How does a small protein grip a surface where oily side chains lie among acids and amides? Covering the hydrocarbon can be rewarding, but polar groups buried along with it need partners to replace the water they lose. This is the problem a nanobody faces on a NIPSNAP domain-containing protein from Chloroflexi bacterium RBG_13_60_13. All structures here are predictions, and every verdict on binding is computed from the modelled interface rather than measured.

Target sequence: MALFITNTVRIKSGHAQEYLAWVPKIIPIYEKYGVKFHGAFQAAAGEGGTAVYLVSMRDFAAYEDAIQKMQADTAFQAAQKEGGNHIDGNVIQLLVPLPGSAMQ

Starting nanobody: QVQLQESGGGLVQAGGSLRLSCAASGTIFNILTTGWYRQAPGKEREFVATITSGGFTFYADSVKGRFTISRDNAKNTVYLQMNSLKPEDTAVYYCAVLKNNKWLKLYWGQGTQVTVSS

Computed backbone of the complex, before any changes:
Amino acid sequence: MALFITNTVRIKSGHAQEYLAWVPKIIPIYEKYGVKFHGAFQAAAGEGGTAVYLVSMRDFAAYEDAIQKMQADTAFQAAQKEGGNHIDGNVIQLLVPLPGSAMQ
Amino acid sequence: QVQLQESGGGLVQAGGSLRLSCAASGTIFNILTTGWYRQAPGKEREFVATITSGGFTFYADSVKGRFTISRDNAKNTVYLQMNSLKPEDTAVYYCAVLKNNKWLKLYWGQGTQVTVSS
Repeated sequence: MALFITNTVRIKSGHAQEYLAWVPKIIPIYEKYGVKFHGAFQAAAGEGGTAVYLVSMRDFAAYEDAIQKMQADTAFQAAQKEGGNHIDGNVIQLLVPLPGSAMQ
Repeated sequence: QVQLQESGGGLVQAGGSLRLSCAASGTIFNILTTGWYRQAPGKEREFVATITSGGFTFYADSVKGRFTISRDNAKNTVYLQMNSLKPEDTAVYYCAVLKNNKWLKLYWGQGTQVTVSS
């Protein structure tokens, strides 16, 4: 059963360009460890200064294995530290598909 | 920091049962999952079972139908009921929590030995 993850981030005021320049740096690292990116979005309306992205993994065990390996990866550590400088906070949700969802 | 204490391991004959406990203390906020991994000699640590803060449970295929994970929120304790044990289940069992502290991170207990004799 695939595991889906959303991360909604609040971008620090004045850091939008730096955050957007950073996003392409971390995507390949997640993909190296088998995390699929479905989309990354900036809020066009609603709560301003936010971004949300949706990723998935083939199952829960594979996702936790990937996190363990990424935490030991120095490139990932550096990318997280850089990205953290542009974010005020975030909300992460672990999701399972509802019946009838096109994403299963 | 979160601290995890496993208990309930031991020696059991094949077909028997054991119940593992994982008591969490310290910084227990923002825990998304609490679960179990195991590591047999000469093998990599492998996922066994987890329970999410929303009450969803996930199991490795090798333990489905035999193991049951549950949670007692009042005691901050997660249990693994292991039935129909096989010699292949012999391993050190580790409690693990997944927390969100800006980034997702796994935290590990010290492990408890489970030995299943044939």

Numbering runs sequentially along each chain and follows no antibody scheme. The site includes the target's helix bearing Phe60, Glu64, Ile67, Gln68 and Gln71, strand residues Asn90, Ile92 and Leu94, and a patch around Trp22 and Gln80. Replacements are always in the nanobody. Each step is made on, and compared with, the running best, initially the starting design.

Step 1 changes Leu32 to Ser in CDR1, and the variant is expected to be a much weaker binder. Leucine only grazes the target's Leu94, yet with serine no reliable complex emerges. So light a contact does not explain the loss, though leucine may help shape the loop.

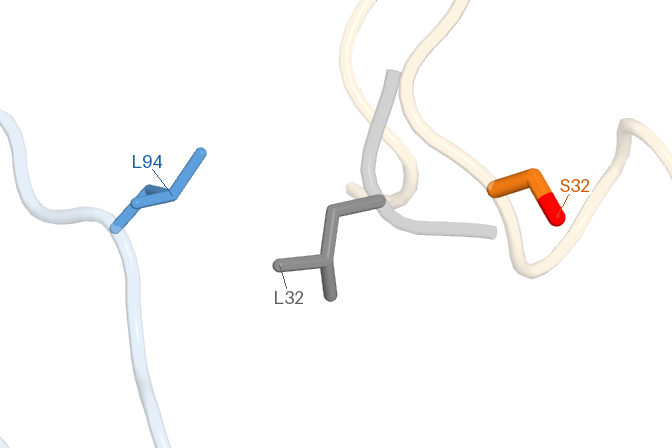
Leu32 to Ser, laid onto the earlier pose near Leu94, with the old side chain gray, the new one orange and target residues blue, as in all close-ups. Throughout, dashed lines are the polar contacts of just the one model drawn; a bond that most other predictions lack is treated as absent in the text.

Step 2 combines Thr33 to Tyr in CDR1 with Leu104 to Ile and Leu106 to Pro in CDR3, giving what is expected to be a weaker binder. Tyrosine keeps threonine's contacts with the target's Phe60 and Glu64 and adds Tyr63 and Leu94. Ile104, however, holds only target Ile92, giving up Tyr63, Ile67 and a backbone hydrogen bond to Gln71, while Pro106 leaves Glu64 and Gln68. The binder's Trp103 also loses target Trp22. The CDR3 losses may outweigh the CDR1 gains.

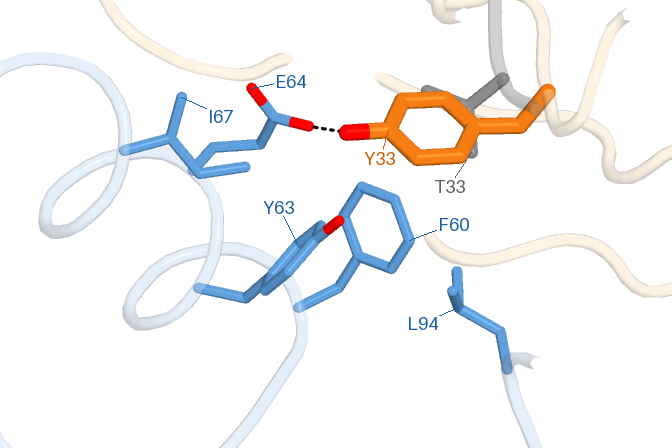
Thr33 to Tyr, with target Phe60, Tyr63, Glu64, Ile67 and Leu94.

Step 3 makes Trp103 to Leu, Leu104 to Ile and Lys105 to Thr, all in CDR3. The result is expected to be a weaker binder, and its placement is uncertain. Tryptophan lies against the target's Trp22 and Gln80, Leu104 occupies the Tyr63, Ile67 and Ile92 patch, and Lys105 merely brushes Gln71. Losing the broad ring could matter, as could two new β-branched residues restricting the loop.

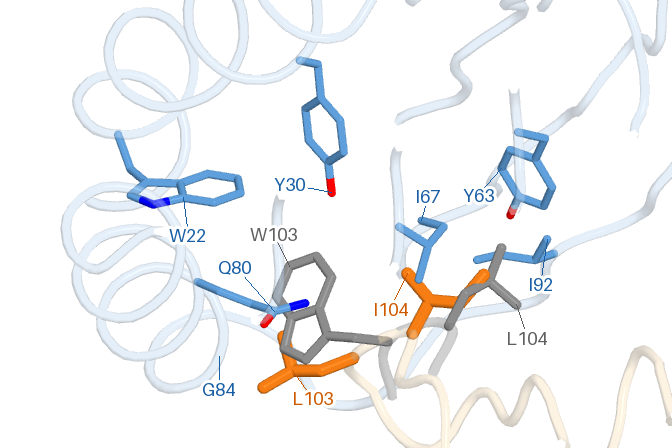
Leu104 to Ile and Trp103 to Leu, with target residues including Trp22, Tyr63, Ile67, Gln80 and Ile92.

In step 4, Asn100 to Asp in CDR3 is expected to make a much weaker binder. Asparagine rests on the target's Ile92, whereas aspartate yields no dependable pose. The two are nearly the same shape, so the likely trouble is a negative charge beside hydrocarbon, or the loss of the amide's hydrogen-bond donor.

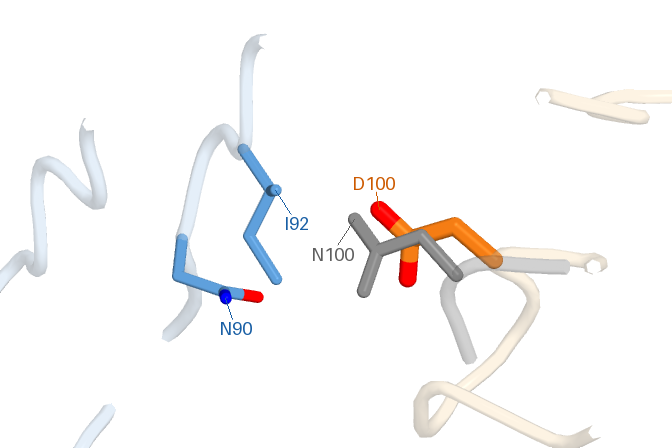
Asn100 to Asp, laid onto the earlier pose beside target Asn90 and Ile92.

Step 5 brings Leu98 to Met, Leu104 to Phe and Leu106 to Phe into CDR3, and the expectation is a weaker binder. Met98 settles on the target's Tyr63, Phe104 preserves leucine's contacts, and Phe106 trades Gln68 for Ile67. Elsewhere, hydrogen bonds vanish between the binder's Tyr37 and target Glu64, and from the binder's Lys102 to target Gly84 and Asn90. The added bulk may push these polar partners out of alignment.

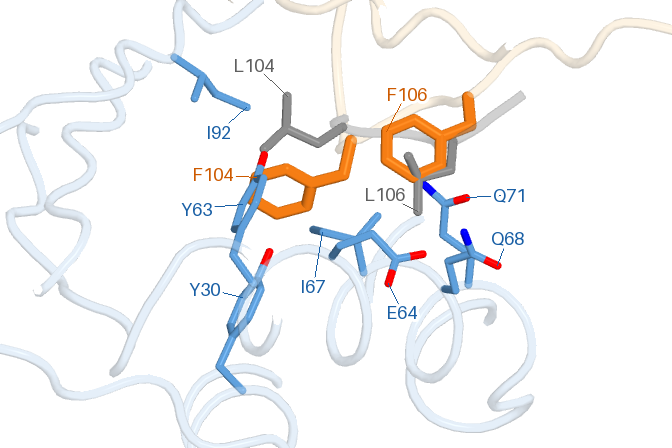
Leu104 to Phe and Leu106 to Phe, with target residues including Tyr63, Glu64, Ile67, Gln68 and Ile92.

Step 6 pairs Phe29 to Ser in CDR1 with Trp103 to Phe in CDR3, and this design is expected to be a stronger binder. Position 29 has no lasting target contact in either form. Phe103 retains the target's Trp22 and Gln80 and also reaches Gly84, suggesting that a smaller ring seats well here, although an indirect effect of Ser29 remains possible. Both replacements enter the running best.

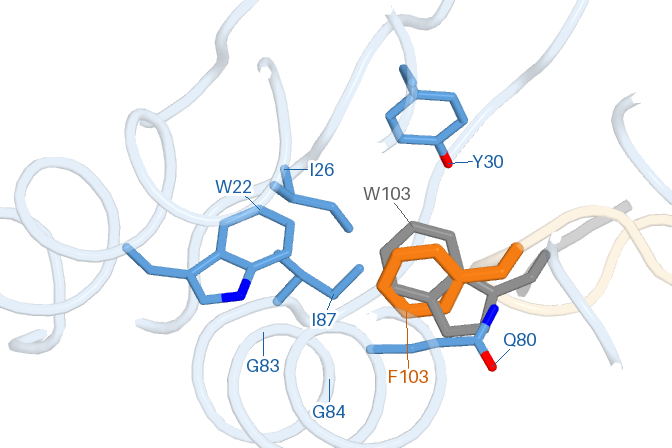
Trp103 to Phe, with target residues including Trp22, Gln80, Gly84 and Ile87.

Step 7 introduces Thr33 to Ala in CDR1, Phe58 to Gln in CDR2 and Leu104 to Val in CDR3. Together they are expected to give a stronger binder. Phe58 simply leans on the target's Phe60, while glutamine keeps that contact and hydrogen-bonds to Asp59 and the backbone of Phe60 and Ala61. This plausibly suits the start of a helix, where backbone NH groups lack helical partners.

Ala33 gives up threonine's packing on target Phe60 and its bond to Glu64, but the binder's Thr50 now bonds to Glu64, and its Thr52 and Phe56 meet Phe60. Val104 keeps target Ile67 and Ile92 while releasing Tyr63. All three replacements are carried forward.

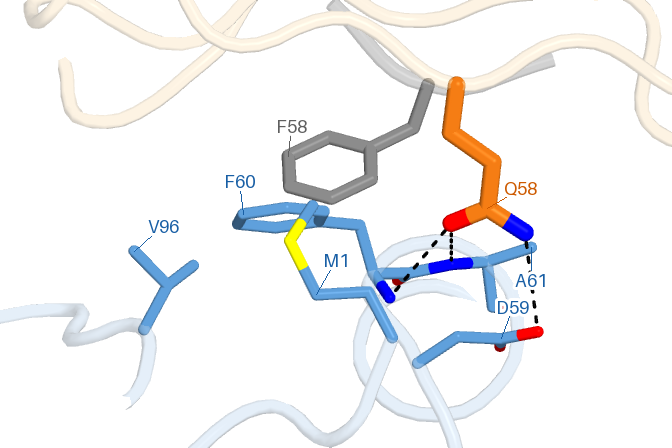
Phe58 to Gln, with target residues including Asp59, Phe60 and Ala61.

With Thr52 to Gly in CDR2 and Phe103 to Asn in CDR3, step 8 is expected to be a much weaker binder. Glycine has no side chain to lay on the target's Phe60. Asn103 gains a hydrogen bond to target Gln80 but abandons Trp22, and the binder's Lys102 loses its bond to the backbone of Ile87. The new bond seems poor compensation for uncovering aromatic surface at both ends of the site.

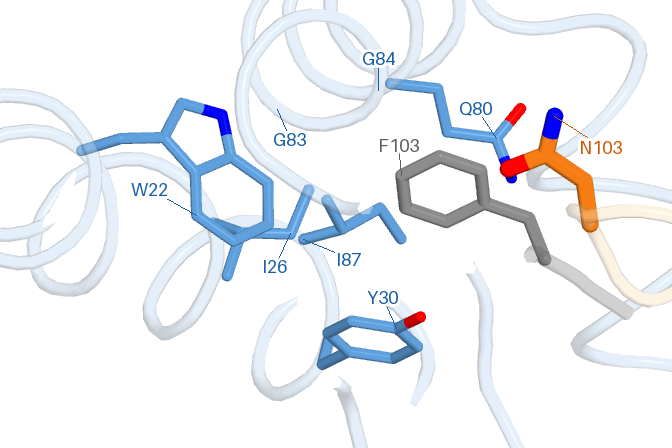
Phe103 to Asn, with target residues including Trp22, Gln80 and Ile87.

Step 9 changes Leu106 to Pro alone, which is expected to produce a stronger binder. Leucine's backbone hydrogen bond to the target's Gln71 gives way to a ring resting on Gln68 and Gln71. The binder's framework Tyr37 gains packing and a hydrogen bond with Gln68, and its Thr50 shifts from Phe60 onto Glu64. Proline may steady CDR3 against the helix. It joins the running best, although in step 2, with different neighbours, it hardly reached the target.

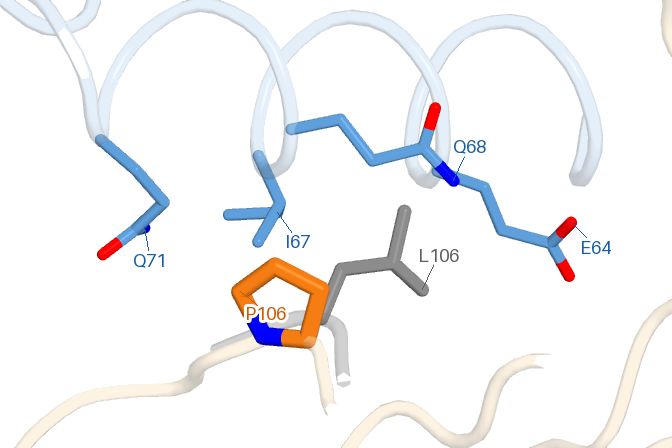
Leu106 to Pro, with target Glu64, Ile67, Gln68 and Gln71.

Step 10 tries Gln58 to Lys, Phe103 to Tyr and Pro106 to Leu, and a much weaker binder is expected. Lysine makes no sustained contact despite the target's acidic Asp59, so glutamine's network disappears. Tyr103 keeps only target Gln80, losing Trp22 and Ile87, perhaps because its hydroxyl fits poorly. Leu106 undoes the previous gain, and the binder's Tyr37 parts from Gln68. Any of these could contribute.

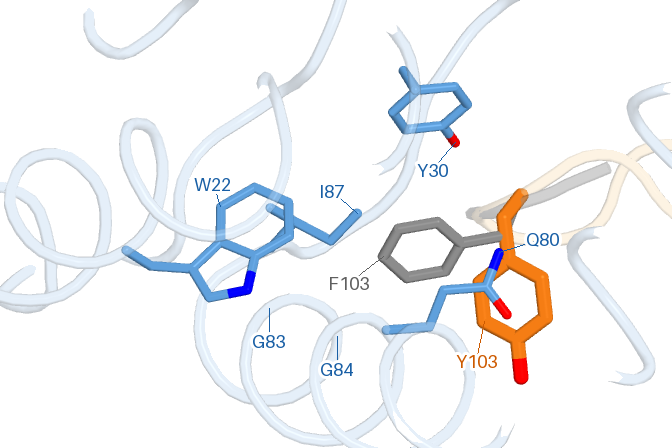
Phe103 to Tyr, with target residues including Trp22, Gln80 and Ile87.

Step 11, Asn100 to Thr with Pro106 to Ala, is expected to be a weaker binder. In the running best, Asn100 hydrogen-bonds to the target's Asn90 and lies on Ile92, but threonine only skims them. Ala106 bonds through its backbone to Gln71, without proline's packing, and the binder's Tyr37 again leaves Gln68. Both side chains may be too short to reach their predecessors' partners.

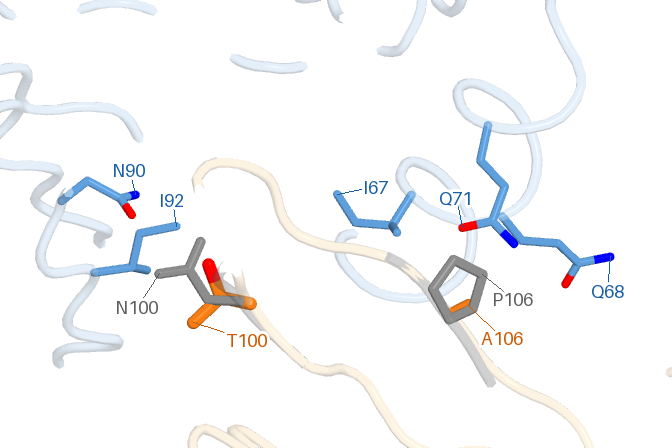
Pro106 to Ala and Asn100 to Thr, with target Ile67, Gln68, Gln71, Asn90 and Ile92.

Step 12 makes Thr50 to Ser and Thr57 to Val in CDR2, for what is expected to be a much weaker binder. Serine retains a hydroxyl yet loses threonine's bond and packing with the target's Glu64, touching Phe60 instead. The binder's Tyr37 loses Gln68, and its Phe56 loses Phe60. Threonine's methyl may orient the hydroxyl at position 50. Position 57 makes no steady contact either way, but it could influence the loop's shape.

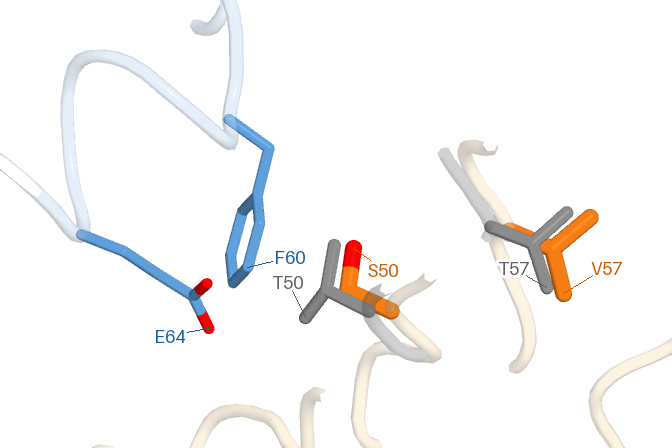
Thr50 to Ser and Thr57 to Val, with target Phe60 and Glu64.

In step 13, Gln58 to Phe restores the original residue and is expected to give a weaker binder. The ring touches the target's Phe60 but cannot reproduce the bonds to Asp59 and the helix backbone. Farther away, the binder's Tyr37 lets go of Gln68. This single change shows that glutamine itself matters in the present design, probably by setting how the nanobody sits along the helix.

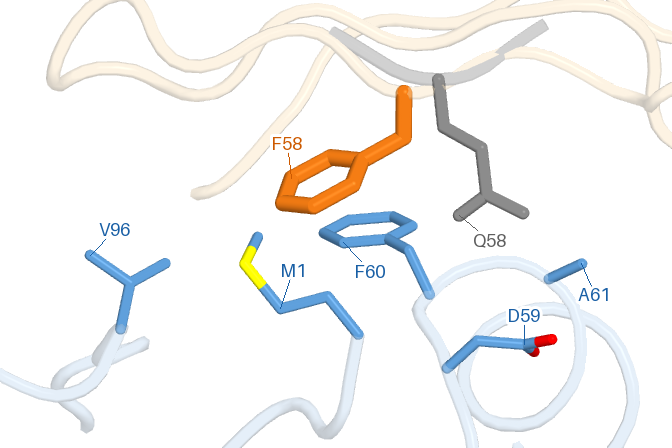
Gln58 to Phe, with target residues including Asp59, Phe60 and Ala61.

Step 14 tests Gln58 to Tyr, likewise expected to be a weaker binder. Tyrosine contacts only the target's Phe60, and the binder's Tyr37 again loses Gln68. A hydroxyl at the tip of a rigid ring apparently cannot substitute for a flexible amide that both donates and accepts hydrogen bonds.

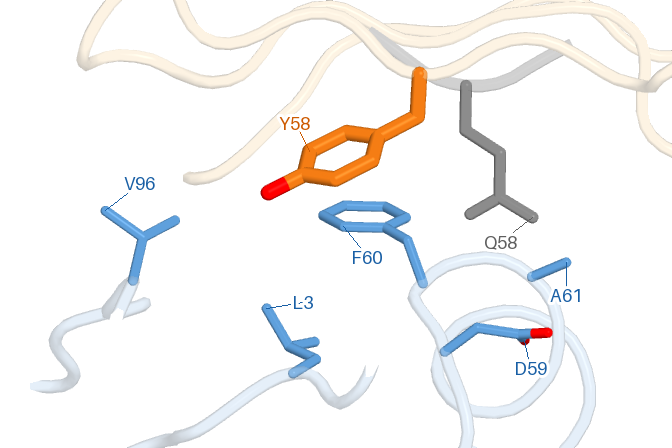
Gln58 to Tyr, with target residues including Asp59, Phe60 and Ala61.

Step 15 joins Gln58 to Phe with Phe103 to Trp, and the pair is expected to make a weaker binder. Tryptophan keeps the target's Trp22 and Gln80 and exchanges Ile87 for Ile26. Phe58 again lacks glutamine's bonds, and the binder's Thr50 no longer bonds to Glu64. Since Phe58 alone is already unfavorable, this says little against tryptophan, except that it provides no rescue.

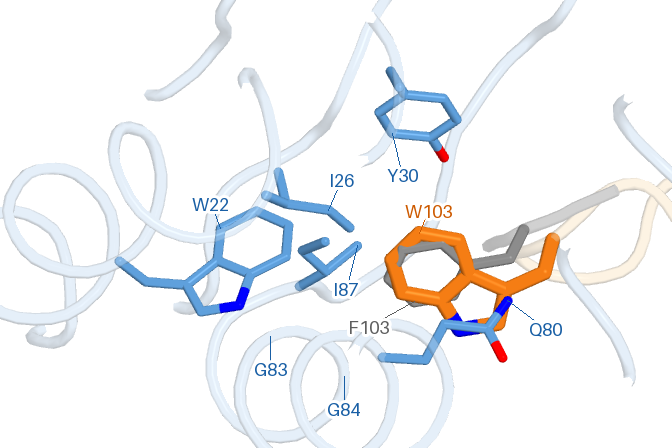
Phe103 to Trp, with target residues including Trp22, Ile26, Gln80 and Ile87.

For step 16, Ala33 to Thr with Gln58 to Tyr, the expectation is a much weaker binder. Both new side chains lie on the target's Phe60. Thr33 fails to recover its original bond to Glu64, and the binder's Thr50 loses its own. The decline exceeds that with Tyr58 alone, so threonine appears to add a cost here, perhaps by crowding Thr50.

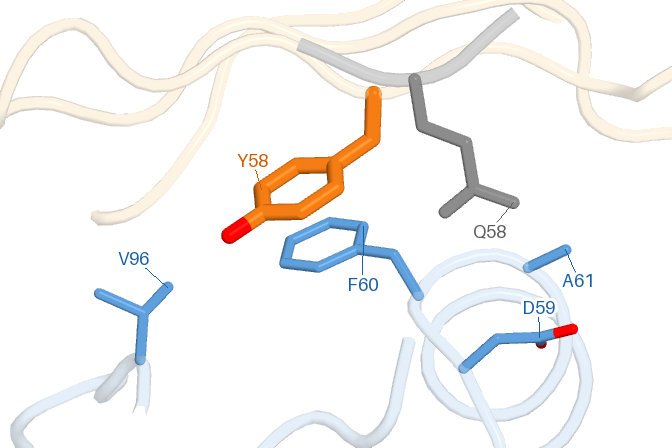
Gln58 to Tyr, with target Asp59, Phe60, Ala61 and Val96.

Step 17 combines Phe56 to Val in CDR2 with Leu98 to Arg in CDR3. It is expected to be a much weaker binder, with no trustworthy pose. Phe56 covers the target's Phe60 and Val96, while Leu98 fits against Tyr63, Glu64 and Ile67. Valine may fall short, and arginine may bring too much length and charge to a largely hydrophobic spot, even with Glu64 close by.

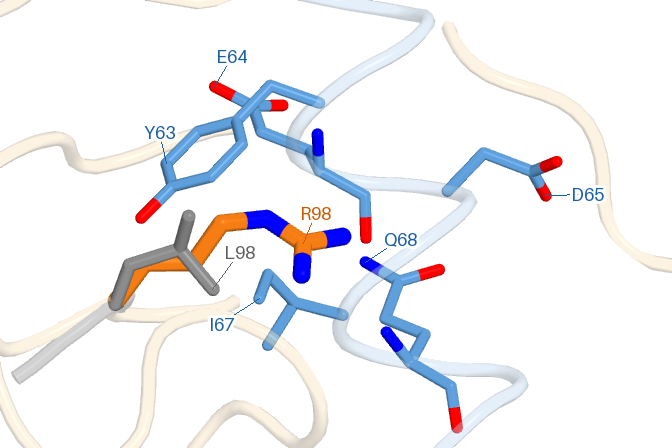
Leu98 to Arg, laid onto the earlier pose among target residues including Tyr63, Glu64 and Ile67.

Step 18 makes Gln58 to Met and Pro106 to Gln, and the design is expected to be a much weaker binder. Methionine resembles glutamine in size but lacks the amide, and it retains only the target's Phe60. Gln106 hydrogen-bonds to Gln68 and, through its backbone, to Gln71, while the binder's Tyr37 stops packing on Gln68. These new bonds apparently cannot offset the loss of the network at 58 and of proline's rigidity.

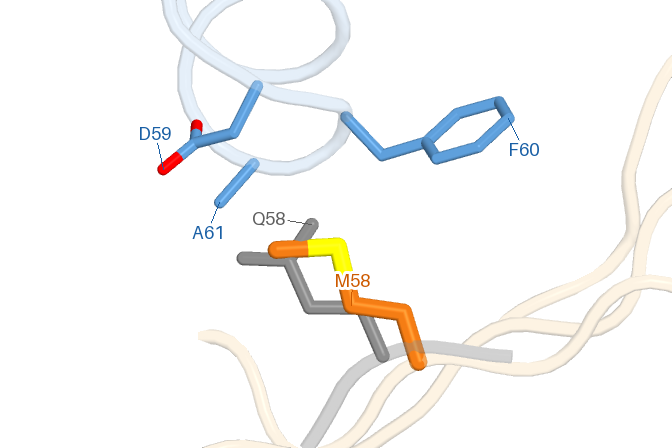
Gln58 to Met, with target Asp59, Phe60 and Ala61.

Step 19 pairs Ala33 to Tyr with Phe56 to Gly and is expected to yield a much weaker binder. No convincing complex is predicted. Alanine only just reaches the target's Glu64, so tyrosine adds considerable bulk, while glycine removes the ring covering Phe60 and Val96. Tyr33 does find room in step 2, which casts some suspicion on Gly56, but the surroundings differ and neither is tested alone.

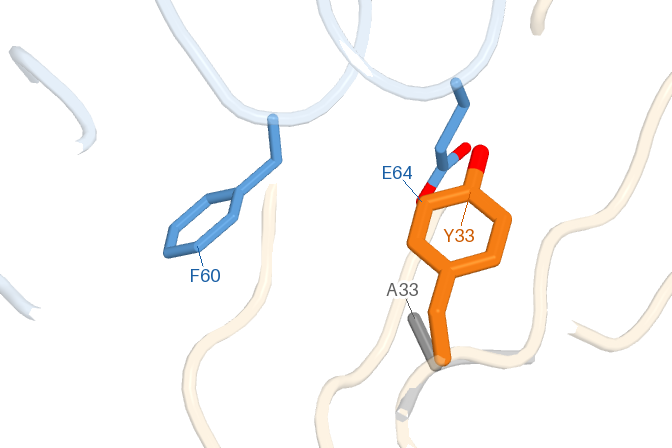
Ala33 to Tyr, laid onto the earlier pose beside target Phe60 and Glu64.

The best design overall comes from step 9 and carries Phe29 to Ser, Thr33 to Ala, Phe58 to Gln, Trp103 to Phe, Leu104 to Val and Leu106 to Pro. Its interface is predicted with confidence, and it is expected to be a much stronger binder than the starting nanobody.

Final sequence: QVQLQESGGGLVQAGGSLRLSCAASGTISNILATGWYRQAPGKEREFVATITSGGFTQYADSVKGRFTISRDNAKNTVYLQMNSLKPEDTAVYYCAVLKNNKFVKPYWGQGTQVTVSS

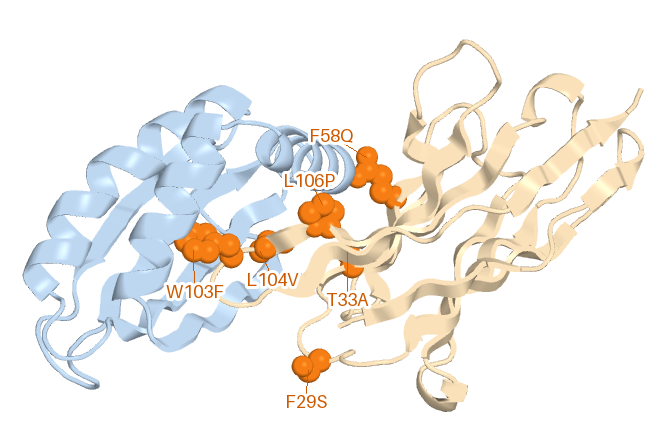
The final complex, with the target pale blue, the binder pale orange and side chains that differ from the start shown as orange spheres.

The predictions favor a binder that follows the target's helix with well-placed polar groups. Gln58 supplies an amide for target Asp59 and the backbone of Phe60 and Ala61. The binder's Thr50 and Tyr37 offer hydroxyls to Glu64, with Tyr37 also reaching Gln68, and Pro106 rests on Gln68 and Gln71. Beside the helix, the binder's neutral Asn100 meets target Asn90 and Ile92, and its Lys102 bonds to the backbone of Gly84 and Ile87.

Between these bonds, the favored designs provide hydrophobic cover of suitable size: Phe56 over target Phe60 and Val96, Phe103 against Trp22, Gln80 and Ile87, and Leu98 and Val104 around Ile67. They also keep Leu32 near target Ile92 and a small alanine at 33, although the evidence for 33, 56, 98, 103 and 104 comes from combined replacements.

The clearest things to avoid, according to the predictions, are serine at 32, aspartate at 100 and an aromatic ring in place of the amide at 58. With less certainty, they also disfavor polar side chains at 103, arginine at 98, and smaller residues at 50, 52 and 56.